Side-chain changes in a minibinder against NAD kinase

The starting design is a helical minibinder of 94 residues, and modelling finds no reliable way for it to sit on its target, NAD kinase from Chloroflexota. All structures and binding effects described here are computed estimates that experiments would have to confirm.

Target sequence, possibly one domain of the protein: MTGQMMKRVGLVCHPKIDAAHRLAQAATDRLAGLGISAWSGSAWQEKELLERLKGTDLLISLGGDGTLVRLARLTAGADTPILGVNLGRVGFLAELQPDQVIDSLPALAEGRFWLEERMMLRASLEQDGRSAEQNATHAHQFEAINEVVVSRGRVARIVRIAAHVDGQYLTTYAADGLIVATPTGSTAYALAAGGPILNPQLANLVVVPIAPHLTVDTALVLPARARVRLVLSCEEEGTLTVDGQVDHPLCNGDAVVVTASEHLCRLVRLGEHNYFYKTLMQKLK

Starting binder sequence: SGVLARILRELARYLFRFMRRSGDSEEFFEALEKLRDRFEDDEDEPERREMFSDVKEYAKEYKDSDDEDDREDLRFELRNAFREFALFVFINAS

Every change is to a binder residue, and each variant is compared with the working design, the best one so far.

The first variant has leucine in place of Phe76, in the fourth helix, where no contacts can yet be assigned. It ranks lower than the start. It too lacks a settled position on the target, so the contacts offer no explanation.

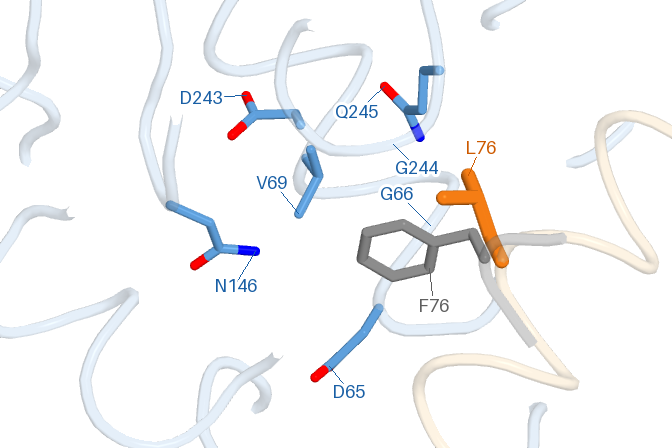
Leucine in place of Phe76 near target Asp65, Gly66, Val69 and Gln245, with the old side chain gray, the new one orange and target residues blue. Throughout, dashed lines are the polar contacts of just the one model drawn; some don't hold up in repeat predictions, and the text doesn't count them.

The next has glutamine in place of Arg20, in the first helix, and glycine in place of Glu72, in the fourth; neither old residue has a defined partner. This variant ranks higher and becomes the working design. Gln20 lies lightly against target Ser151 through Arg154, and Gly72 grazes target Gly244 and Gln245. Removing a positive charge near target arginines may help, as may removing bulk at 72, but the effects cannot be separated.

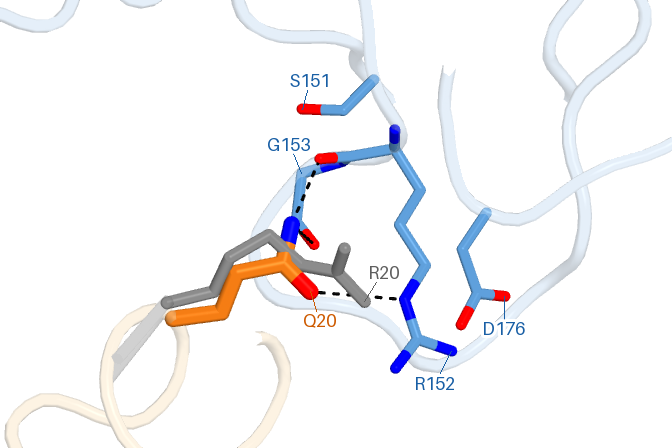
Glutamine in place of Arg20, with target Ser151, Arg152, Gly153 and Asp176.

Valine in place of Phe88 shrinks a fourth-helix residue that only brushes target Lys285. The ranking is about the same, and Phe88 stays. Valine makes equally light contact, suggesting that the ring adds little.

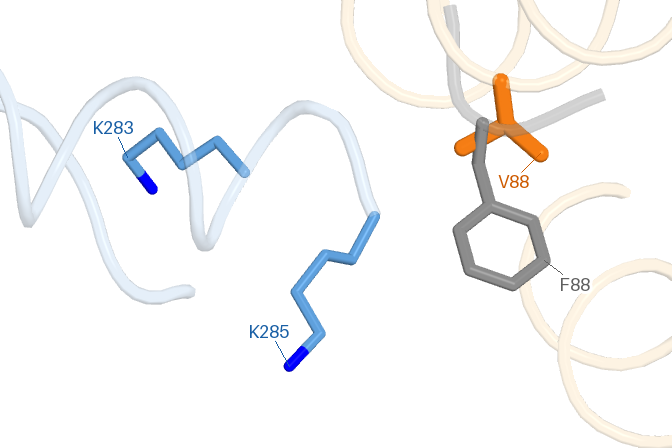
Valine in place of Phe88, with target Lys283 and Lys285.

The binder's Asp70, in the fourth helix, forms a salt bridge with target Lys16 and rests against target Trp44. With threonine in its place, the design is expected to be a weaker binder. It no longer docks reliably, perhaps because a neutral side chain cannot hold the lysine.

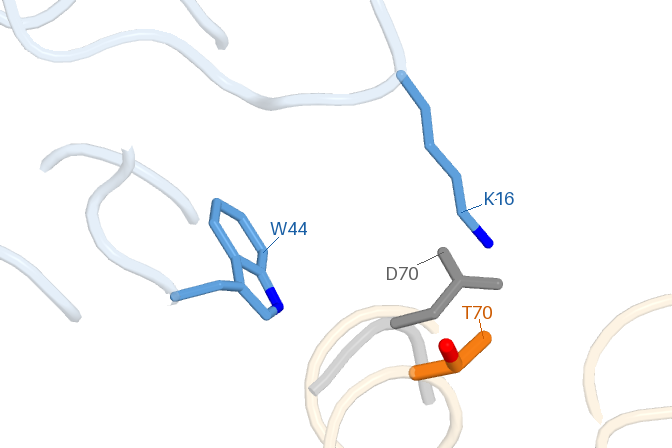
Threonine in place of Asp70, with target Lys16 and Trp44.

Another variant has glutamine in place of Arg17, which presses against the like-charged target Arg152, and arginine in place of Glu50, a third-helix residue just reaching target Arg89. It ranks about level, and neither change is kept. Gln17 skims target Arg152 and Asp176, while Arg50 finds no lasting partner. Any relief from repulsion may be offset by lost contact.

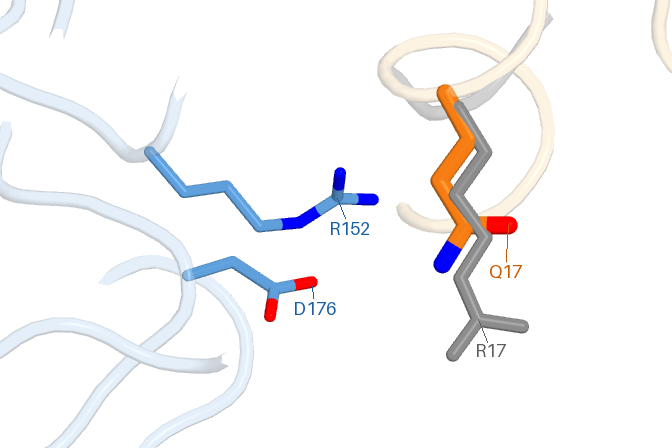
Glutamine in place of Arg17, with target Arg152 and Asp176.

Tyrosine in place of Asp73 comes with isoleucine in place of Leu87, both in the fourth helix. Asp73 hydrogen-bonds to target His14, Trp44 and Gln245 and pairs with target Arg70, whereas Leu87 lightly touches target Leu191 and Leu284. The variant ranks lower. Ile87 fits more closely against those leucines, but Tyr73 merely leans on target His14, Trp44 and Gly66, and binder residues 69 and 70 also lose contacts. The missing polar network is the likelier cause, though it is not tested alone.

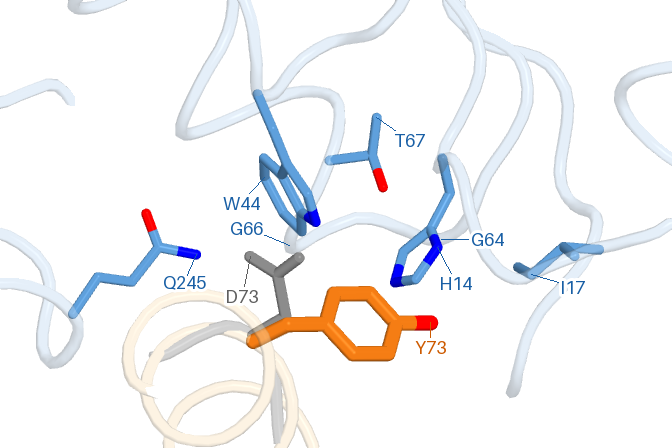
Tyrosine in place of Asp73, with target His14, Trp44, Gly66 and Gln245.

Next come glutamate in place of Arg21, which grazes target Ala156, and asparagine in place of Asp69, which lies on target Trp44 and binds target Arg70 by a salt bridge and a backbone hydrogen bond. The result is expected to be a stronger binder, and both changes carry forward. Glu21 forms a salt bridge with target Arg152 and a backbone hydrogen bond with Arg154, while binder Gln20, Ser22 and Asp24 gain polar contacts along the same stretch. Asn69 keeps its partners, trading the salt bridge for a hydrogen bond. Reversing the charge beside an arginine-rich patch plausibly helps, although the credit belongs to the pair.

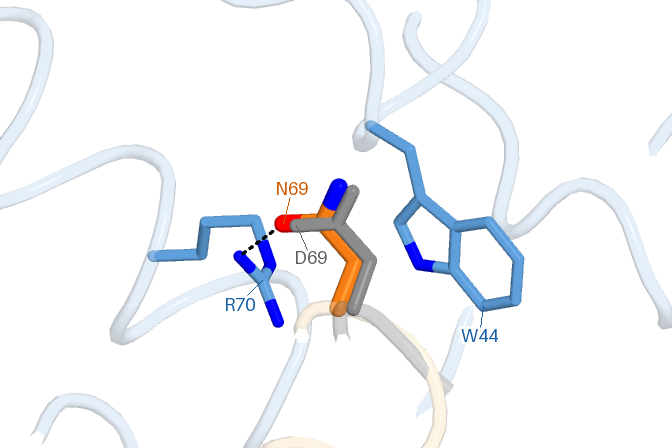
Asparagine in place of Asp69, with target Trp44 and Arg70.

Aspartate in place of Gln20 is combined with aspartate in place of Phe76. Gln20 now hydrogen-bonds to target Ser151 and the backbone of Arg152, and Phe76 sits against target Asp65, Gly66, Val69 and Gln245. This variant ranks far lower. It has no dependable placement on the target. Aspartate lacks glutamine's reach and hydrogen-bond donor, and at 76 it swaps a large nonpolar ring for a negative charge near target Asp65; either could be responsible.

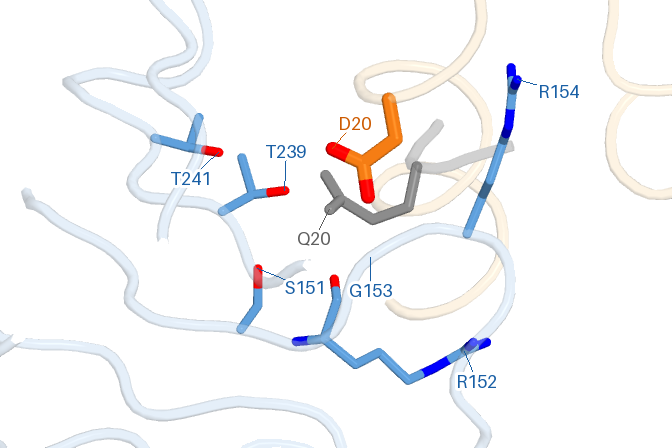
Aspartate in place of Gln20, with target Ser151, Arg152, Gly153 and Arg154.

Threonine in place of Asp73 revisits the network around target His14, Trp44 and Arg70. It comes with phenylalanine in place of Arg83, a fourth-helix residue that hydrogen-bonds to the backbone of target Thr187 and lies against Leu191. A weaker binder is expected. Thr73 makes only glancing contacts, Phe83 settles on target Ala188, Tyr189 and Ala192, and binder Phe16 and Gln20 lose contacts. Loss of the aspartate's polar bonds is again a plausible cause, though not an isolated one.

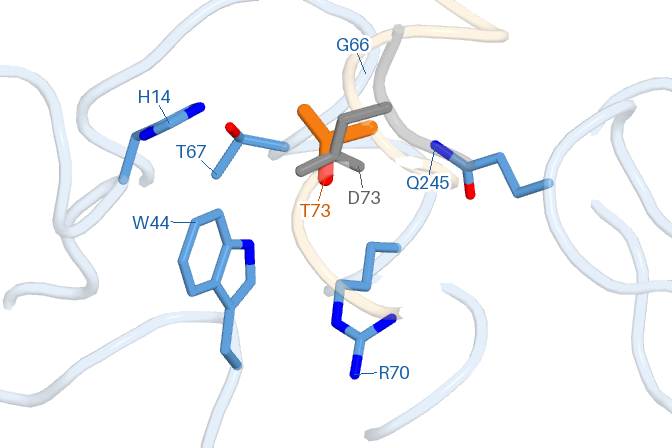
Threonine in place of Asp73, with target His14, Trp44, Arg70 and Gln245.

Glutamine in place of Asn80 lengthens a fourth-helix side chain that scarcely reaches target Arg89. The ranking hardly moves, so Asn80 remains. Gln80 brushes target Asp65 instead, and neither amide appears to contribute much.

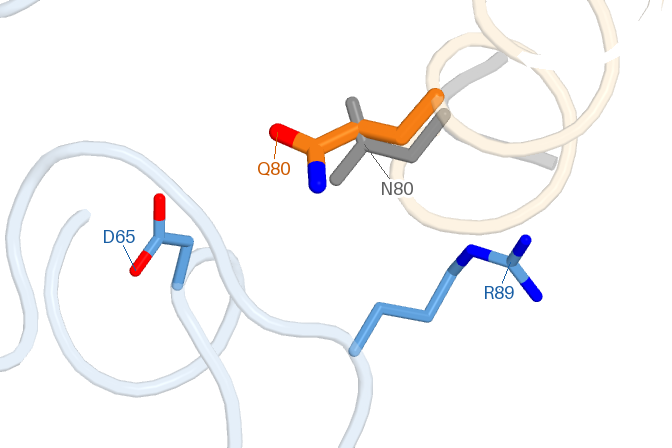
Glutamine in place of Asn80, with target Asp65 and Arg89.

One variant combines histidine in place of Leu8, alanine in place of Asp44 and aspartate in place of Glu84. Leu8, in the first helix, and Asp44, in a loop, have no consistent target contact, while Glu84, in the fourth helix, pairs with target Lys283. It ranks higher and becomes the working design. Asp84 bridges both target Arg89 and Lys283, and His8 and Ala44 find no regular partner. The shorter acid may sit better between the positive charges, but the other changes could also matter, and binder Phe16 and Gln20 give up some contact.

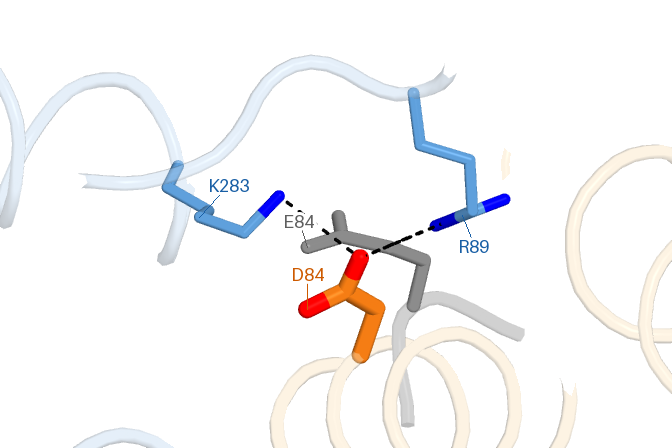
Aspartate in place of Glu84, with target Arg89 and Lys283.

The next has histidine in place of Arg13, aspartate in place of Ala81 and asparagine in place of Arg83. Arg13 rests on target Ala211 and Ala81 on target Arg89; Arg83 lies along target Thr187, Leu191 and Ala192, near the like-charged Lys283. The combination ranks lower. His13 gains a hydrogen bond to target Asp176, Asp81 a salt bridge to Arg89, and Asn83 a hydrogen bond to the backbone of Ala188. Meanwhile binder Gln20 loses its bond to the target Arg152 backbone and binder Tyr58 leaves target Arg89. With such mixed effects, the contacts do not identify a cause.

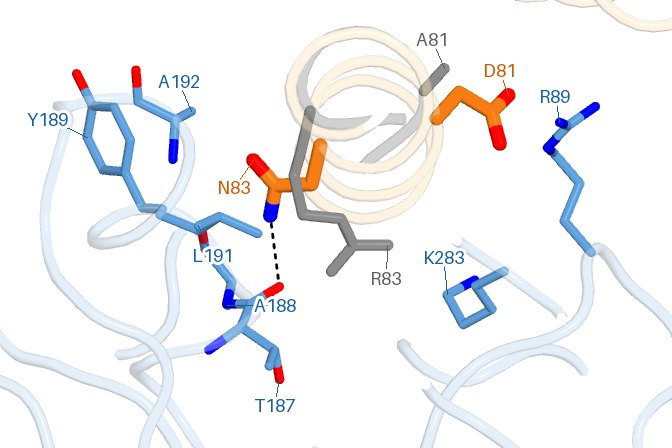
Asparagine in place of Arg83 and aspartate in place of Ala81, with target Arg89, Thr187, Ala188 and Lys283.

Valine in place of Ile91 trims a residue late in the fourth helix that has no regular target contact. Expected binding is essentially unchanged, and Ile91 is retained. Valine finds no partner either, consistent with a position at the rim.

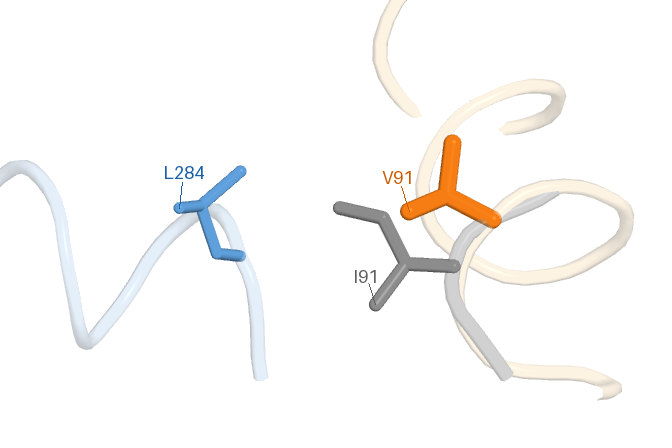
Valine in place of Ile91, with target Leu284.

Isoleucine in place of Glu21 alters the residue that forms a salt bridge with target Arg152. This design is expected to be a weaker binder. Ile21 lies against the arginine but cannot complement its charge, and neighboring Gln20 loses its backbone bond there. New contacts elsewhere on the first helix do not compensate, which suggests that the negative charge at 21 is useful in itself.

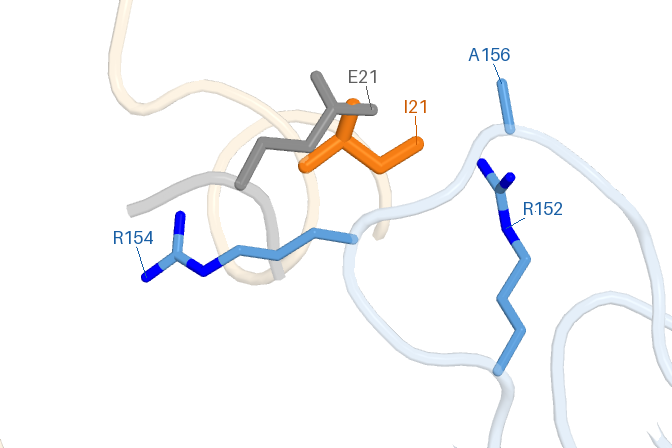
Isoleucine in place of Glu21, with target Arg152, Arg154 and Ala156.

Arg79, in the fourth helix, pairs with target Glu147 and lies on target Tyr189. With isoleucine in its place the design ranks higher, and the change is kept. Ile79 retains the tyrosine contact without the salt bridge. No new contact explains the gain, but a compact nonpolar side chain may be cheaper to bury here than a flexible charged one.

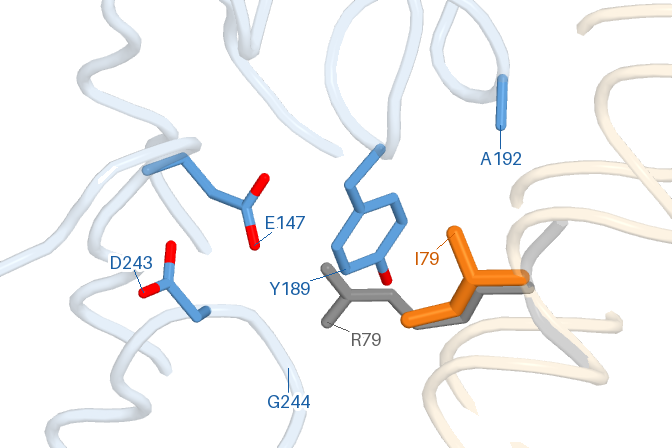
Isoleucine in place of Arg79, with target Glu147, Tyr189 and Ala192.

Glutamate in place of Asp70 is paired with glycine in place of Arg83. Asp70 engages target Lys16 and Trp44; Arg83 contacts target Phe92, Leu191, Ala192 and the Thr187 backbone, close to the positive Arg89 and Lys283. The variant ranks about the same and is not adopted. Glu70 preserves the salt bridge that threonine could not make. Gly83 hardly meets the target, but binder Asn80, Ala81 and Phe88 gain packing, so closer neighbors and less repulsion may balance the arginine's lost contacts.

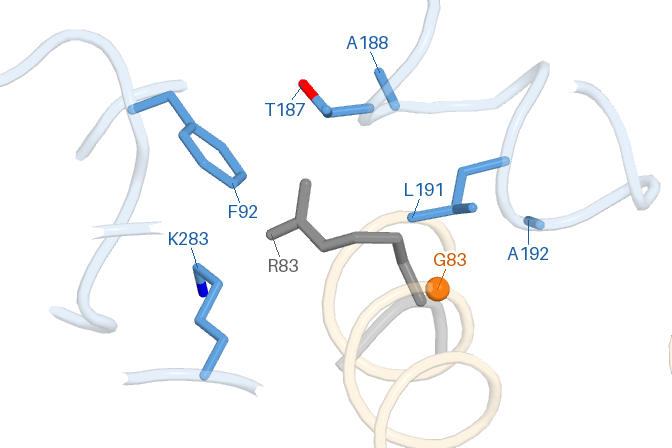
Glycine in place of Arg83, with target Phe92, Thr187, Leu191, Ala192 and Lys283.

Glutamine in place of Asp84 neutralizes the residue bridging target Arg89 and Lys283. The design ranks lower. Gln84 only rests against target Val90, and binder Arg17 also loses a salt bridge to target Asp176. This basic patch appears to prefer an acid.

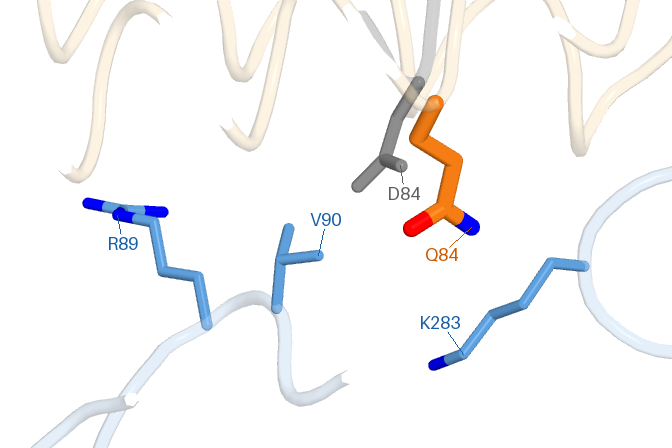
Glutamine in place of Asp84, with target Arg89, Val90 and Lys283.

The best design overall is the working design that gained Ile79, which also carries His8, Gln20, Glu21, Ala44, Asn69, Gly72 and Asp84. It ranks far higher than the start and has a confidently predicted interface, formed mainly by the first and fourth helices.

Final binder sequence: SGVLARIHRELARYLFRFMQESGDSEEFFEALEKLRDRFEDDEAEPERREMFSDVKEYAKEYKDSDDENDRGDLRFELINAFRDFALFVFINAS

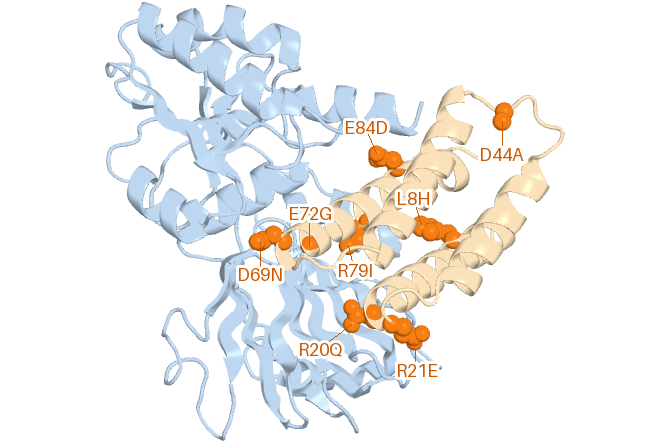
The final complex, with the target pale blue, the binder pale orange and side chains that differ from the start as orange spheres.

For this target, the predictions favor acidic binder residues facing its basic patches: glutamate at 21 for target Arg152, aspartate or glutamate at 70 for Lys16, and an acid at 84 for Arg89 and Lys283. Neutral replacements at each rank lower on their own. With evidence only from combined changes, they also favor aspartate at 73 for target His14, Trp44 and Arg70, and glutamine at 20 for Ser151 and the Arg152 backbone.

Between these polar anchors, the predictions favor nonpolar side chains: phenylalanine at 76 against target Gly66 and Val69, and isoleucine at 79 against Tyr189. Binder Phe16 also packs against target Ile210, though it is never varied. Positions 80, 88 and 91 tolerate the modest changes tried, and Arg83 appears replaceable in at least one combination. The changes to avoid are stripping the acidic anchors, shrinking Phe76, and placing aspartates at 20 and 76 together. A salt bridge alone does not guarantee a better rank, as position 79 shows.